# Fitting a minibinder to the sheet of Enhancer of rudimentary homolog

The surface covered by this binder is mostly a face of the β-sheet of Enhancer of rudimentary homolog, together with neighboring loops. Aromatic and aliphatic side chains lie exposed on the strands, with charged residues nearby. The binder, a 91-residue miniprotein, meets this face with its second and fourth helices.

Target sequence: MSHTILLLQPTDNIESRSWSDYENTTECLEGICRVYEEYLKKKVPAQNEITYDISHLFEFIDDLKDLSMLVLDNTTYTYVPHNKQYVKESIYKLMNNRLNNQH

Starting binder sequence: MKKKKKKLKMLEIKELMKQAVEESKDLNIKEKNIKITRVVAKIFYRVFQAGGYSKKELKEIKDFLVNTYKKEGLNPNVVIETFEFFFKGIQ

Predicted structure:
């Protein structure tokens, strides 16, 4: 279990900055997906059902002004920073694991 | 229409950290690191929500938090990385 911190600045406005923490990296990645889902709800307000292509999620992540994940390394007790590319690769792996577990 | 949270004063930050250090004194290094870092998260949340901190005030907060981590035998990199990410140019 690796305590994970999400540093997020969606726009150039410094008031858009947020700091959040998660029990582990998987929950952090799911949190990022929820940020995108909330964005979609505001963009298409008449819909209760939200569907999206992973490529659109990745475009959303690319459009953020800045994003970093700080993952606790339990051997060094340091928070190791990871960029947008790490996040996109990790989300891709997470979604593939869910598909493979379906049989 | 949103009511801004009042700016967190340096004395309040010091008291929050003093309490976190006291509550963590019997924890192993890993658990101490996480517990102290979660209190720091609450401080950062307040700092980001309030806004209106000068560069000098932010540096004072940064230096205090870094020093607290070092005194507790913890690596302060989480504080440093957070300030580098959000408050570029404070050096």

All structures and outcomes here are computed rather than measured, so real molecules may behave differently. Each mutant is built on the working design, meaning the best design so far, and is compared with it. Mutations are always in the binder.

## Helices 2 and 4 against the strands

V78, on binder helix 4, rests against the target's Y79. What does V78F do?

Prediction: The mutation is predicted to diminish binding greatly. The mutant cannot be placed on the target with confidence, so its contacts are unknown. A plausible reading is that the space beside Y79 fits a compact valine but not a phenyl ring.

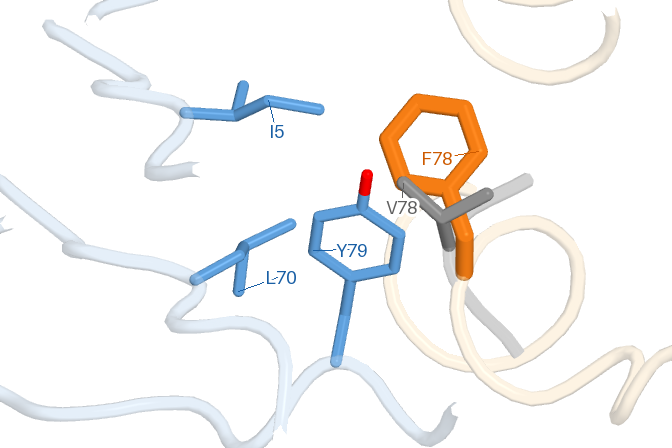
V78F with target residues I5, L70 and Y79; in the close-ups, the old side chain is gray, the new one orange and the target's residues blue. The close-ups each come from a single predicted structure, whose polar contacts are dashed; only those that persist from model to model count as bonds in the text.

On binder helix 2, R38 faces an acidic patch. How does R38Y fare?

Prediction: Predicted binding is reduced. Arginine forms salt bridges with the target's D21 and E23, whereas tyrosine leans against the target's H3. Packing by a neutral ring apparently does not repay the loss of charge pairing.

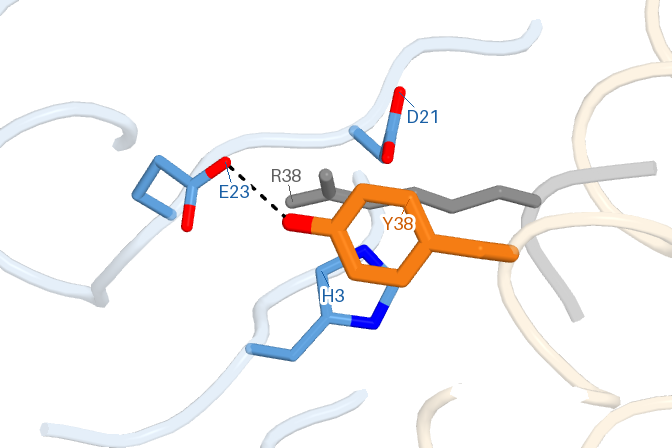
R38Y beside the target's H3, D21 and E23.

F85 projects from binder helix 4 toward the sheet. What happens with F85V, which is smaller but still hydrophobic?

Prediction: Binding is expected to diminish. The phenyl ring spans the target's L7, L8, D66, L67 and S68, while valine reaches only L7. The salt bridge from binder K88 to target D66 also disappears. Reach seems to matter here as well as hydrophobicity.

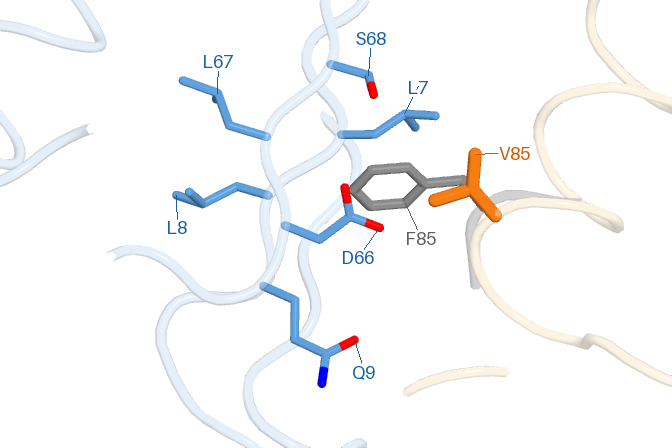
F85V among the target's L7, L8, Q9, D66, L67 and S68.

A41, on binder helix 2, lies against the target's W19. What is the effect of A41R?

Prediction: Predicted binding is sharply reduced, and no reliable arrangement of the complex emerges. Alanine lets a helix come very close to a tryptophan ring, and a long, charged arginine probably cannot fit in the same space.

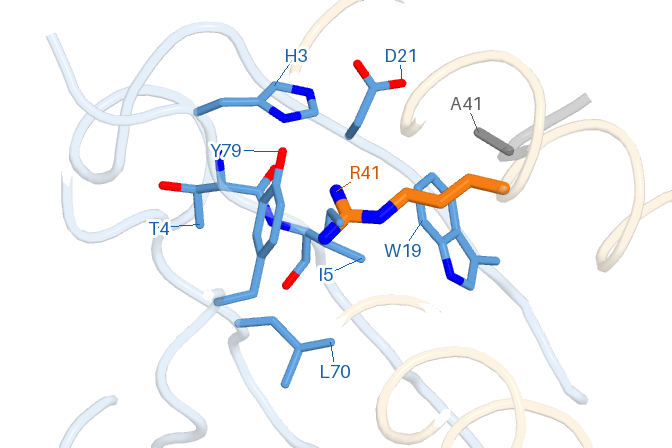
A41R laid onto the earlier design's pose, with target residues including I5, W19, D21 and Y79.

What follows from R38M+F85Y+F87V, which removes a charge on helix 2 and alters two rings on helix 4?

Prediction: Together they are predicted to diminish binding. M38 touches target D21 but cannot form arginine's salt bridges. Y85 keeps target L7 and D66 and adds packing and a backbone hydrogen bond to R17, but loses L8, L67 and S68. V87 gives up a glancing contact with R17. The binder also loses T82's hydrogen bond to target W19 and K88's salt bridge, so no single cause stands out.

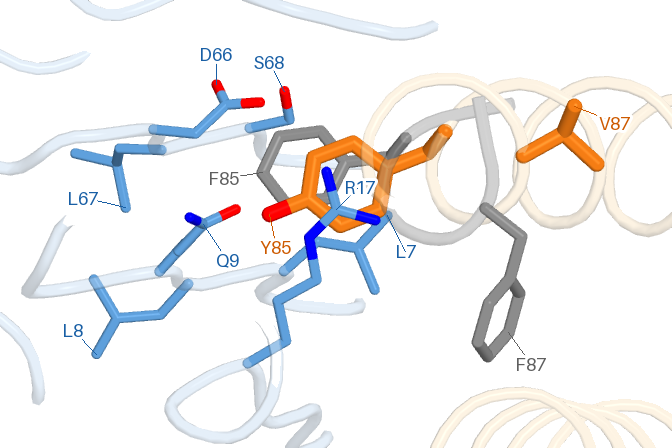
F85Y and F87V with target residues including L7, R17 and D66.

Binder F86, on helix 4, sits against the target's L7 and R17, while K4 lies in a loop without steady target contact. How does K4R+R38Y+F86G compare?

Prediction: Predicted binding is reduced, and the mutant's placement is too uncertain for its contacts to be read. Glycine removes a ring from the interface and may loosen the helix. However, R38Y is already unfavorable alone, so the cost of F86G cannot be separated out.

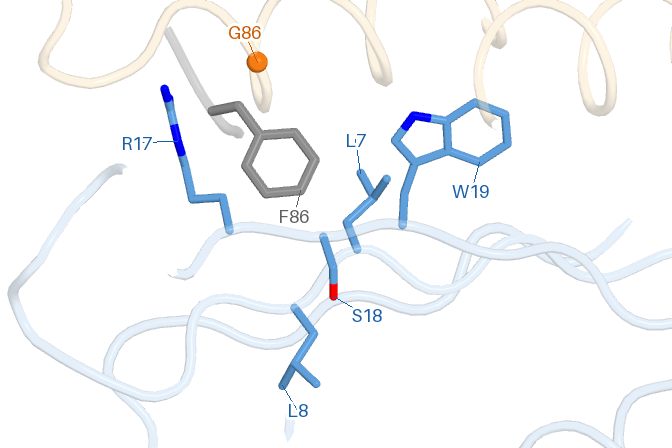
F86G with the target's L7, L8, R17, S18 and W19.

## The flanks of the interface

I34, on binder helix 2, contacts the target's H3 and L72. What does a charge do here, in I34K?

Prediction: Predicted binding is essentially unchanged. Lysine keeps H3 and trades L72 for a salt bridge with target E23. Meanwhile, target Y77 loses its packing with binder K30 and its hydrogen bond from binder N33. Gains and losses may roughly cancel, and the working design keeps I34.

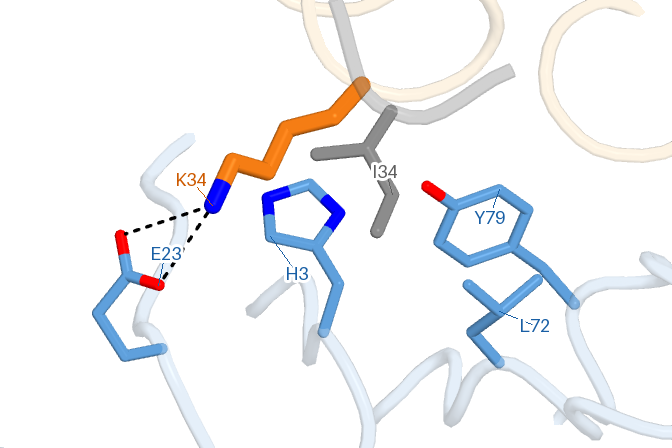
I34K near the target's H3, E23, L72 and Y79.

Across the interface on helix 4, what comes of removing a side chain altogether with F85G?

Prediction: This is predicted to diminish binding. Glycine makes no lasting target contact, binder E81 leaves the target's L70 and P81, and the K88 salt bridge is lost. A new contact between binder F86 and target I14 does not appear to compensate. As with valine, the result suggests that the ring helps seat this helix.

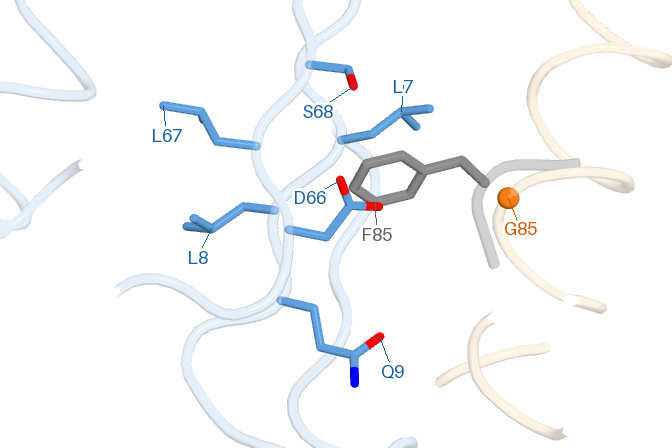
F85G with the target's L7, L8, Q9, D66, L67 and S68.

Binder K30, on helix 2, lies along the target's N74 and Y77. Does K30M make a difference?

Prediction: Modelled binding stays about the same. Methionine keeps both neighbors and adds target L72, while binder F44 slips off target W19. A long aliphatic chain may be what this site uses, with or without a charge. The mutation is not carried forward.

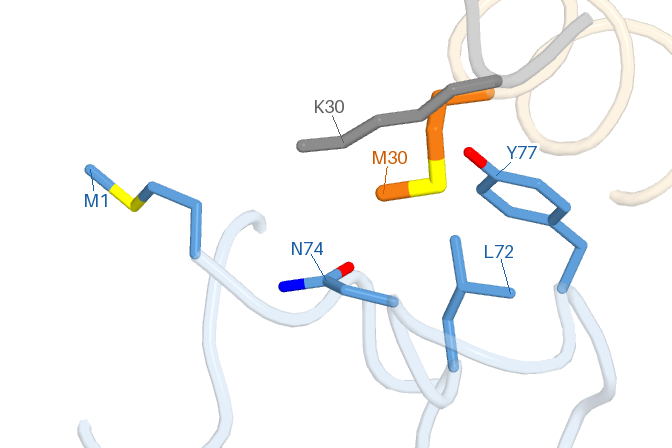
K30M beside the target's M1, L72, N74 and Y77.

## Around the target's R17, S18 and W19

R38K+Y45F+K88N shortens a basic side chain and removes a hydroxyl on helix 2, and removes a charge in the loop after helix 4. What is the result?

Prediction: Predicted binding is greatly improved, and this mutant becomes the working design. K38 keeps the salt bridge to target D21, lets go of E23 and packs against H3 and D21. Y45 has no steady target contact, but F45 settles onto the target's S18 and W19. N88 gives up the bridge to target D66 and only grazes R17.

Other contacts shift too. Binder K42 now meets W19, F48 reaches target E15, and F85 makes a backbone hydrogen bond to R17, while binder F44 loses its packing and T82 its hydrogen bond with W19. Without a hydroxyl to bury, ring 45 may lie more easily on the tryptophan, but the gain belongs to the three mutations together.

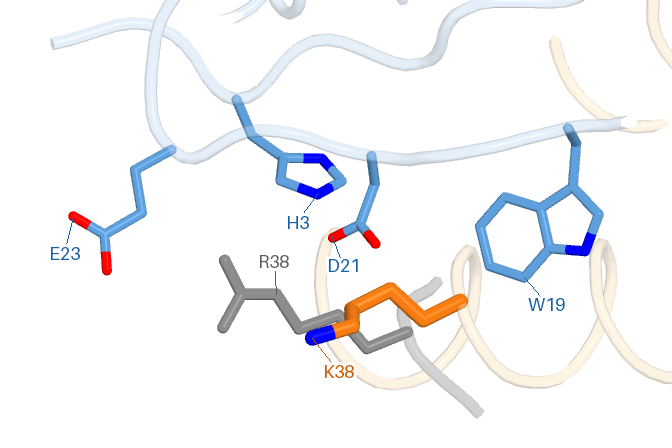
R38K with the target's H3, W19, D21 and E23.

With K42 of binder helix 2 now against target W19, what does K42M do?

Prediction: It is predicted to diminish binding severely, leaving no trustworthy pose. Lysine can lay its chain on an indole ring while its charge interacts with the ring or with water. Methionine lacks that charge, which may be the reason, though there are no mutant contacts to confirm it.

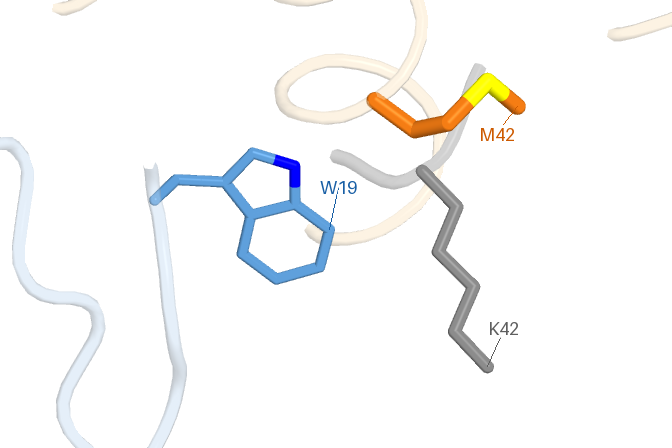
K42M next to the target's W19.

I90 sits in the binder's C-terminal loop. How does I90V fare?

Prediction: Predicted binding is effectively unchanged. Isoleucine has no consistent target contact and valine merely brushes target R17, so this position seems to contribute little. I90 stays.

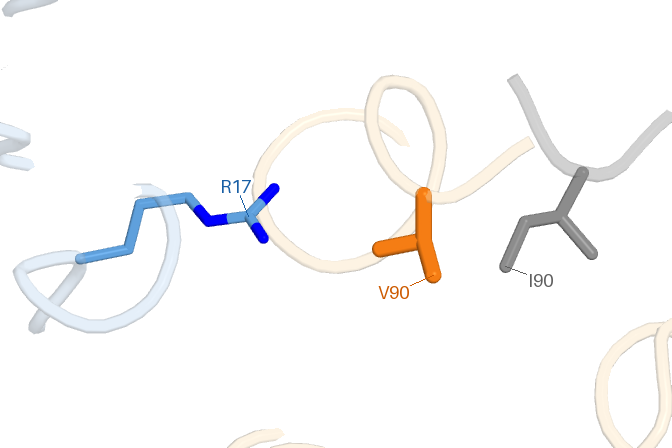
I90V near the target's R17, with the old binder laid onto the new pose.

What happens when helix 2 carries K30S+I34L+K42A?

Prediction: Binding is expected to be much reduced. S30 still touches target Y77 but lacks the hydrogen bond that K30 makes to the backbone of target M1 in the working design. L34 keeps target H3 and loses L72. A42 no longer reaches target W19, and binder F45 loses target S18. The result agrees with K42M in suggesting a role for that lysine, although the other mutations may share the blame.

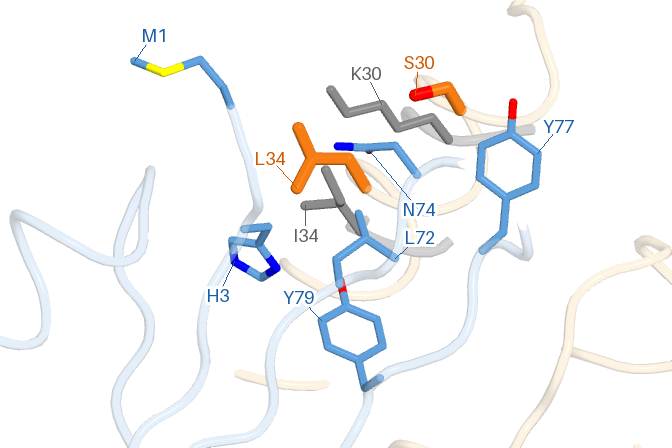
K30S and I34L with target residues including M1, H3, L72 and Y77.

Binder F45, on helix 2, covers the target's S18 and W19. What is the effect of F45D?

Prediction: A large reduction in binding is predicted. Aspartate hardly reaches W19, binder K42 loses that tryptophan, and F48 leaves target E15. New contacts appear, including binder F44 on W19 and a salt bridge from K38 to target E23. Even so, a short, charged side chain seems a poor substitute for a nonpolar ring on this surface.

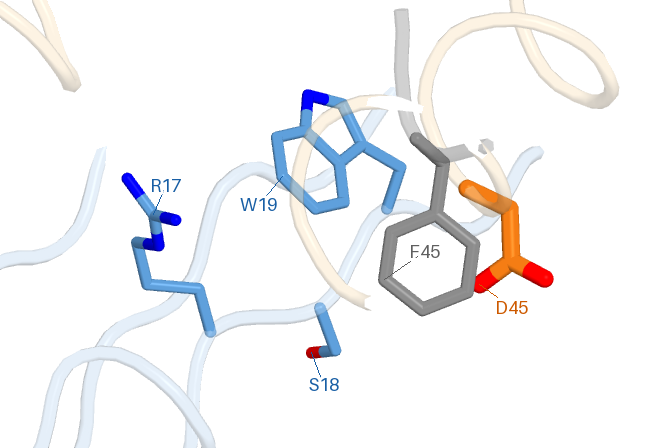
F45D beside the target's R17, S18 and W19.

From helix 4, binder F86 now lies against the target's R17, S18 and W19, with a backbone hydrogen bond to R17. What about F86D?

Prediction: Predicted binding is reduced. Aspartate holds no steady contact, and the binder adopts a different pose. The ring probably helps set the binder's position, whereas a carboxylate would be costly to bury in its place.

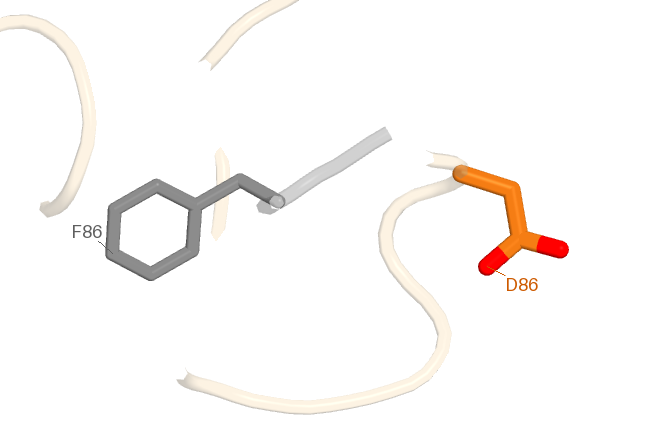
F86D, with the old binder laid onto the new pose.

## Across the sheet to L70, Y77 and Y79

I34Y+E81F+F86G adds a ring to each contacting helix and takes another from helix 4. How does this redistribution fare?

Prediction: The combination is predicted to diminish binding strongly. Y34 keeps target H3 and exchanges L72 for a hydrogen bond to E23. F81 touches target L70 and P81, just as glutamate does. G86 retains the backbone hydrogen bond to target R17 but none of the ring's packing. Binder A41 and K42 also leave target W19, as F48 and T82 move onto it. Losing F86 is a plausible contributor, though it is not isolated here.

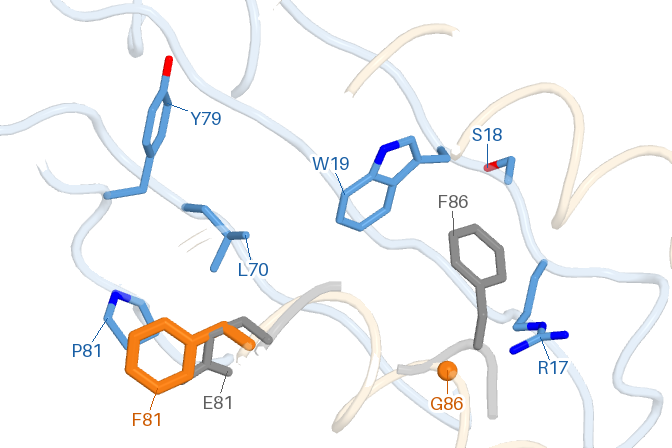
F86G and E81F with the target's R17, S18, W19, L70, Y79 and P81.

What does N33V+K38V+F85M do, placing two valines on helix 2 and a flexible chain on helix 4?

Prediction: Predicted binding is greatly reduced. V33 swaps a hydrogen bond to the backbone of target Y77 for contact with L72. V38 loses the salt bridge and only skims target H3 and D21. M85 touches target L7, D66 and S68 but lets go of L8 and R17. The losses at 38 and 85 echo earlier mutants, and valine's low helix propensity may add to them.

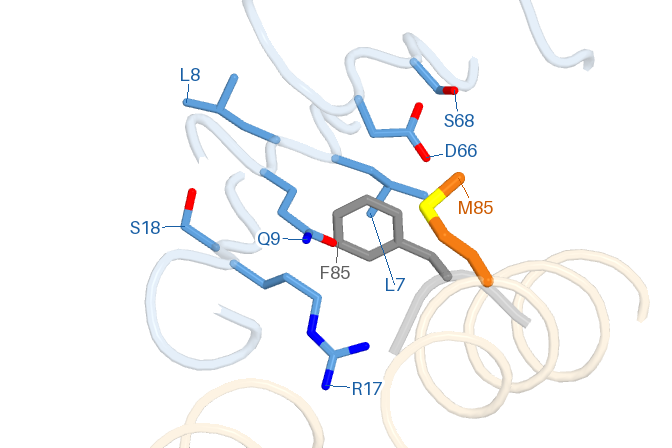
F85M with target residues including L7, L8, R17, D66 and S68.

Binder N33, on helix 2, hydrogen-bonds to the backbone of target Y77. What is the outcome of N33L?

Prediction: The mutation is predicted to boost binding, and it joins the working design. Leucine gives up the hydrogen bond and packs against the target's Y77 and Y79. Binder K30 gains contact with target L72, N75 switches from hydrogen bonding to packing with target T78, and F85 loses target D66. Covering the tyrosines with a nonpolar, helix-friendly side chain appears to be worth more than the hydrogen bond.

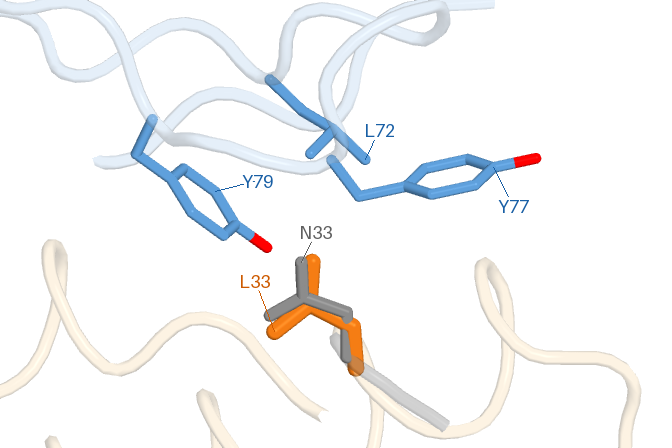
N33L with the target's L72, Y77 and Y79.

## The interface as a whole

The best design overall is N33L+R38K+Y45F+K88N. Its predicted binding is greatly improved over the start, and its interface is modelled with confidence.

Final binder sequence: MKKKKKKLKMLEIKELMKQAVEESKDLNIKEKLIKITKVVAKIFFRVFQAGGYSKKELKEIKDFLVNTYKKEGLNPNVVIETFEFFFNGIQ

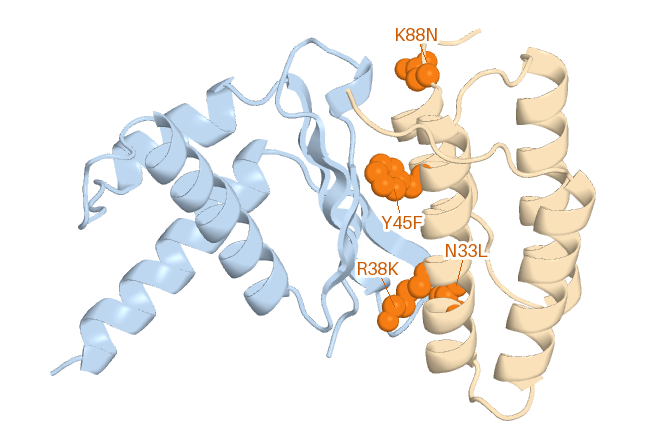
The final complex, with the target pale blue, the binder pale orange and the side chains that differ from the start as orange spheres.

The predictions favor a binder that closely surrounds the target's W19, with a small alanine at 41, lysine at 42 and phenylalanines at 45 and 86. They also favor phenylalanine at 85, reaching the target's L7, L8 and R17. Over the target's Y77 and Y79, the preferred side chains are aliphatic: leucine at 33 and a compact valine at 78. Position 38 does best with a positive charge that pairs with target D21.

Binder positions 30, 34 and 90 each tolerate the single mutation tried there, and the best design manages without a salt bridge to target D66. The changes to avoid, as predicted, are added bulk at 41 or 78, loss of the positive side chain at 38 or 42, a small residue at 85, and aspartate in place of the rings at 45 or 86.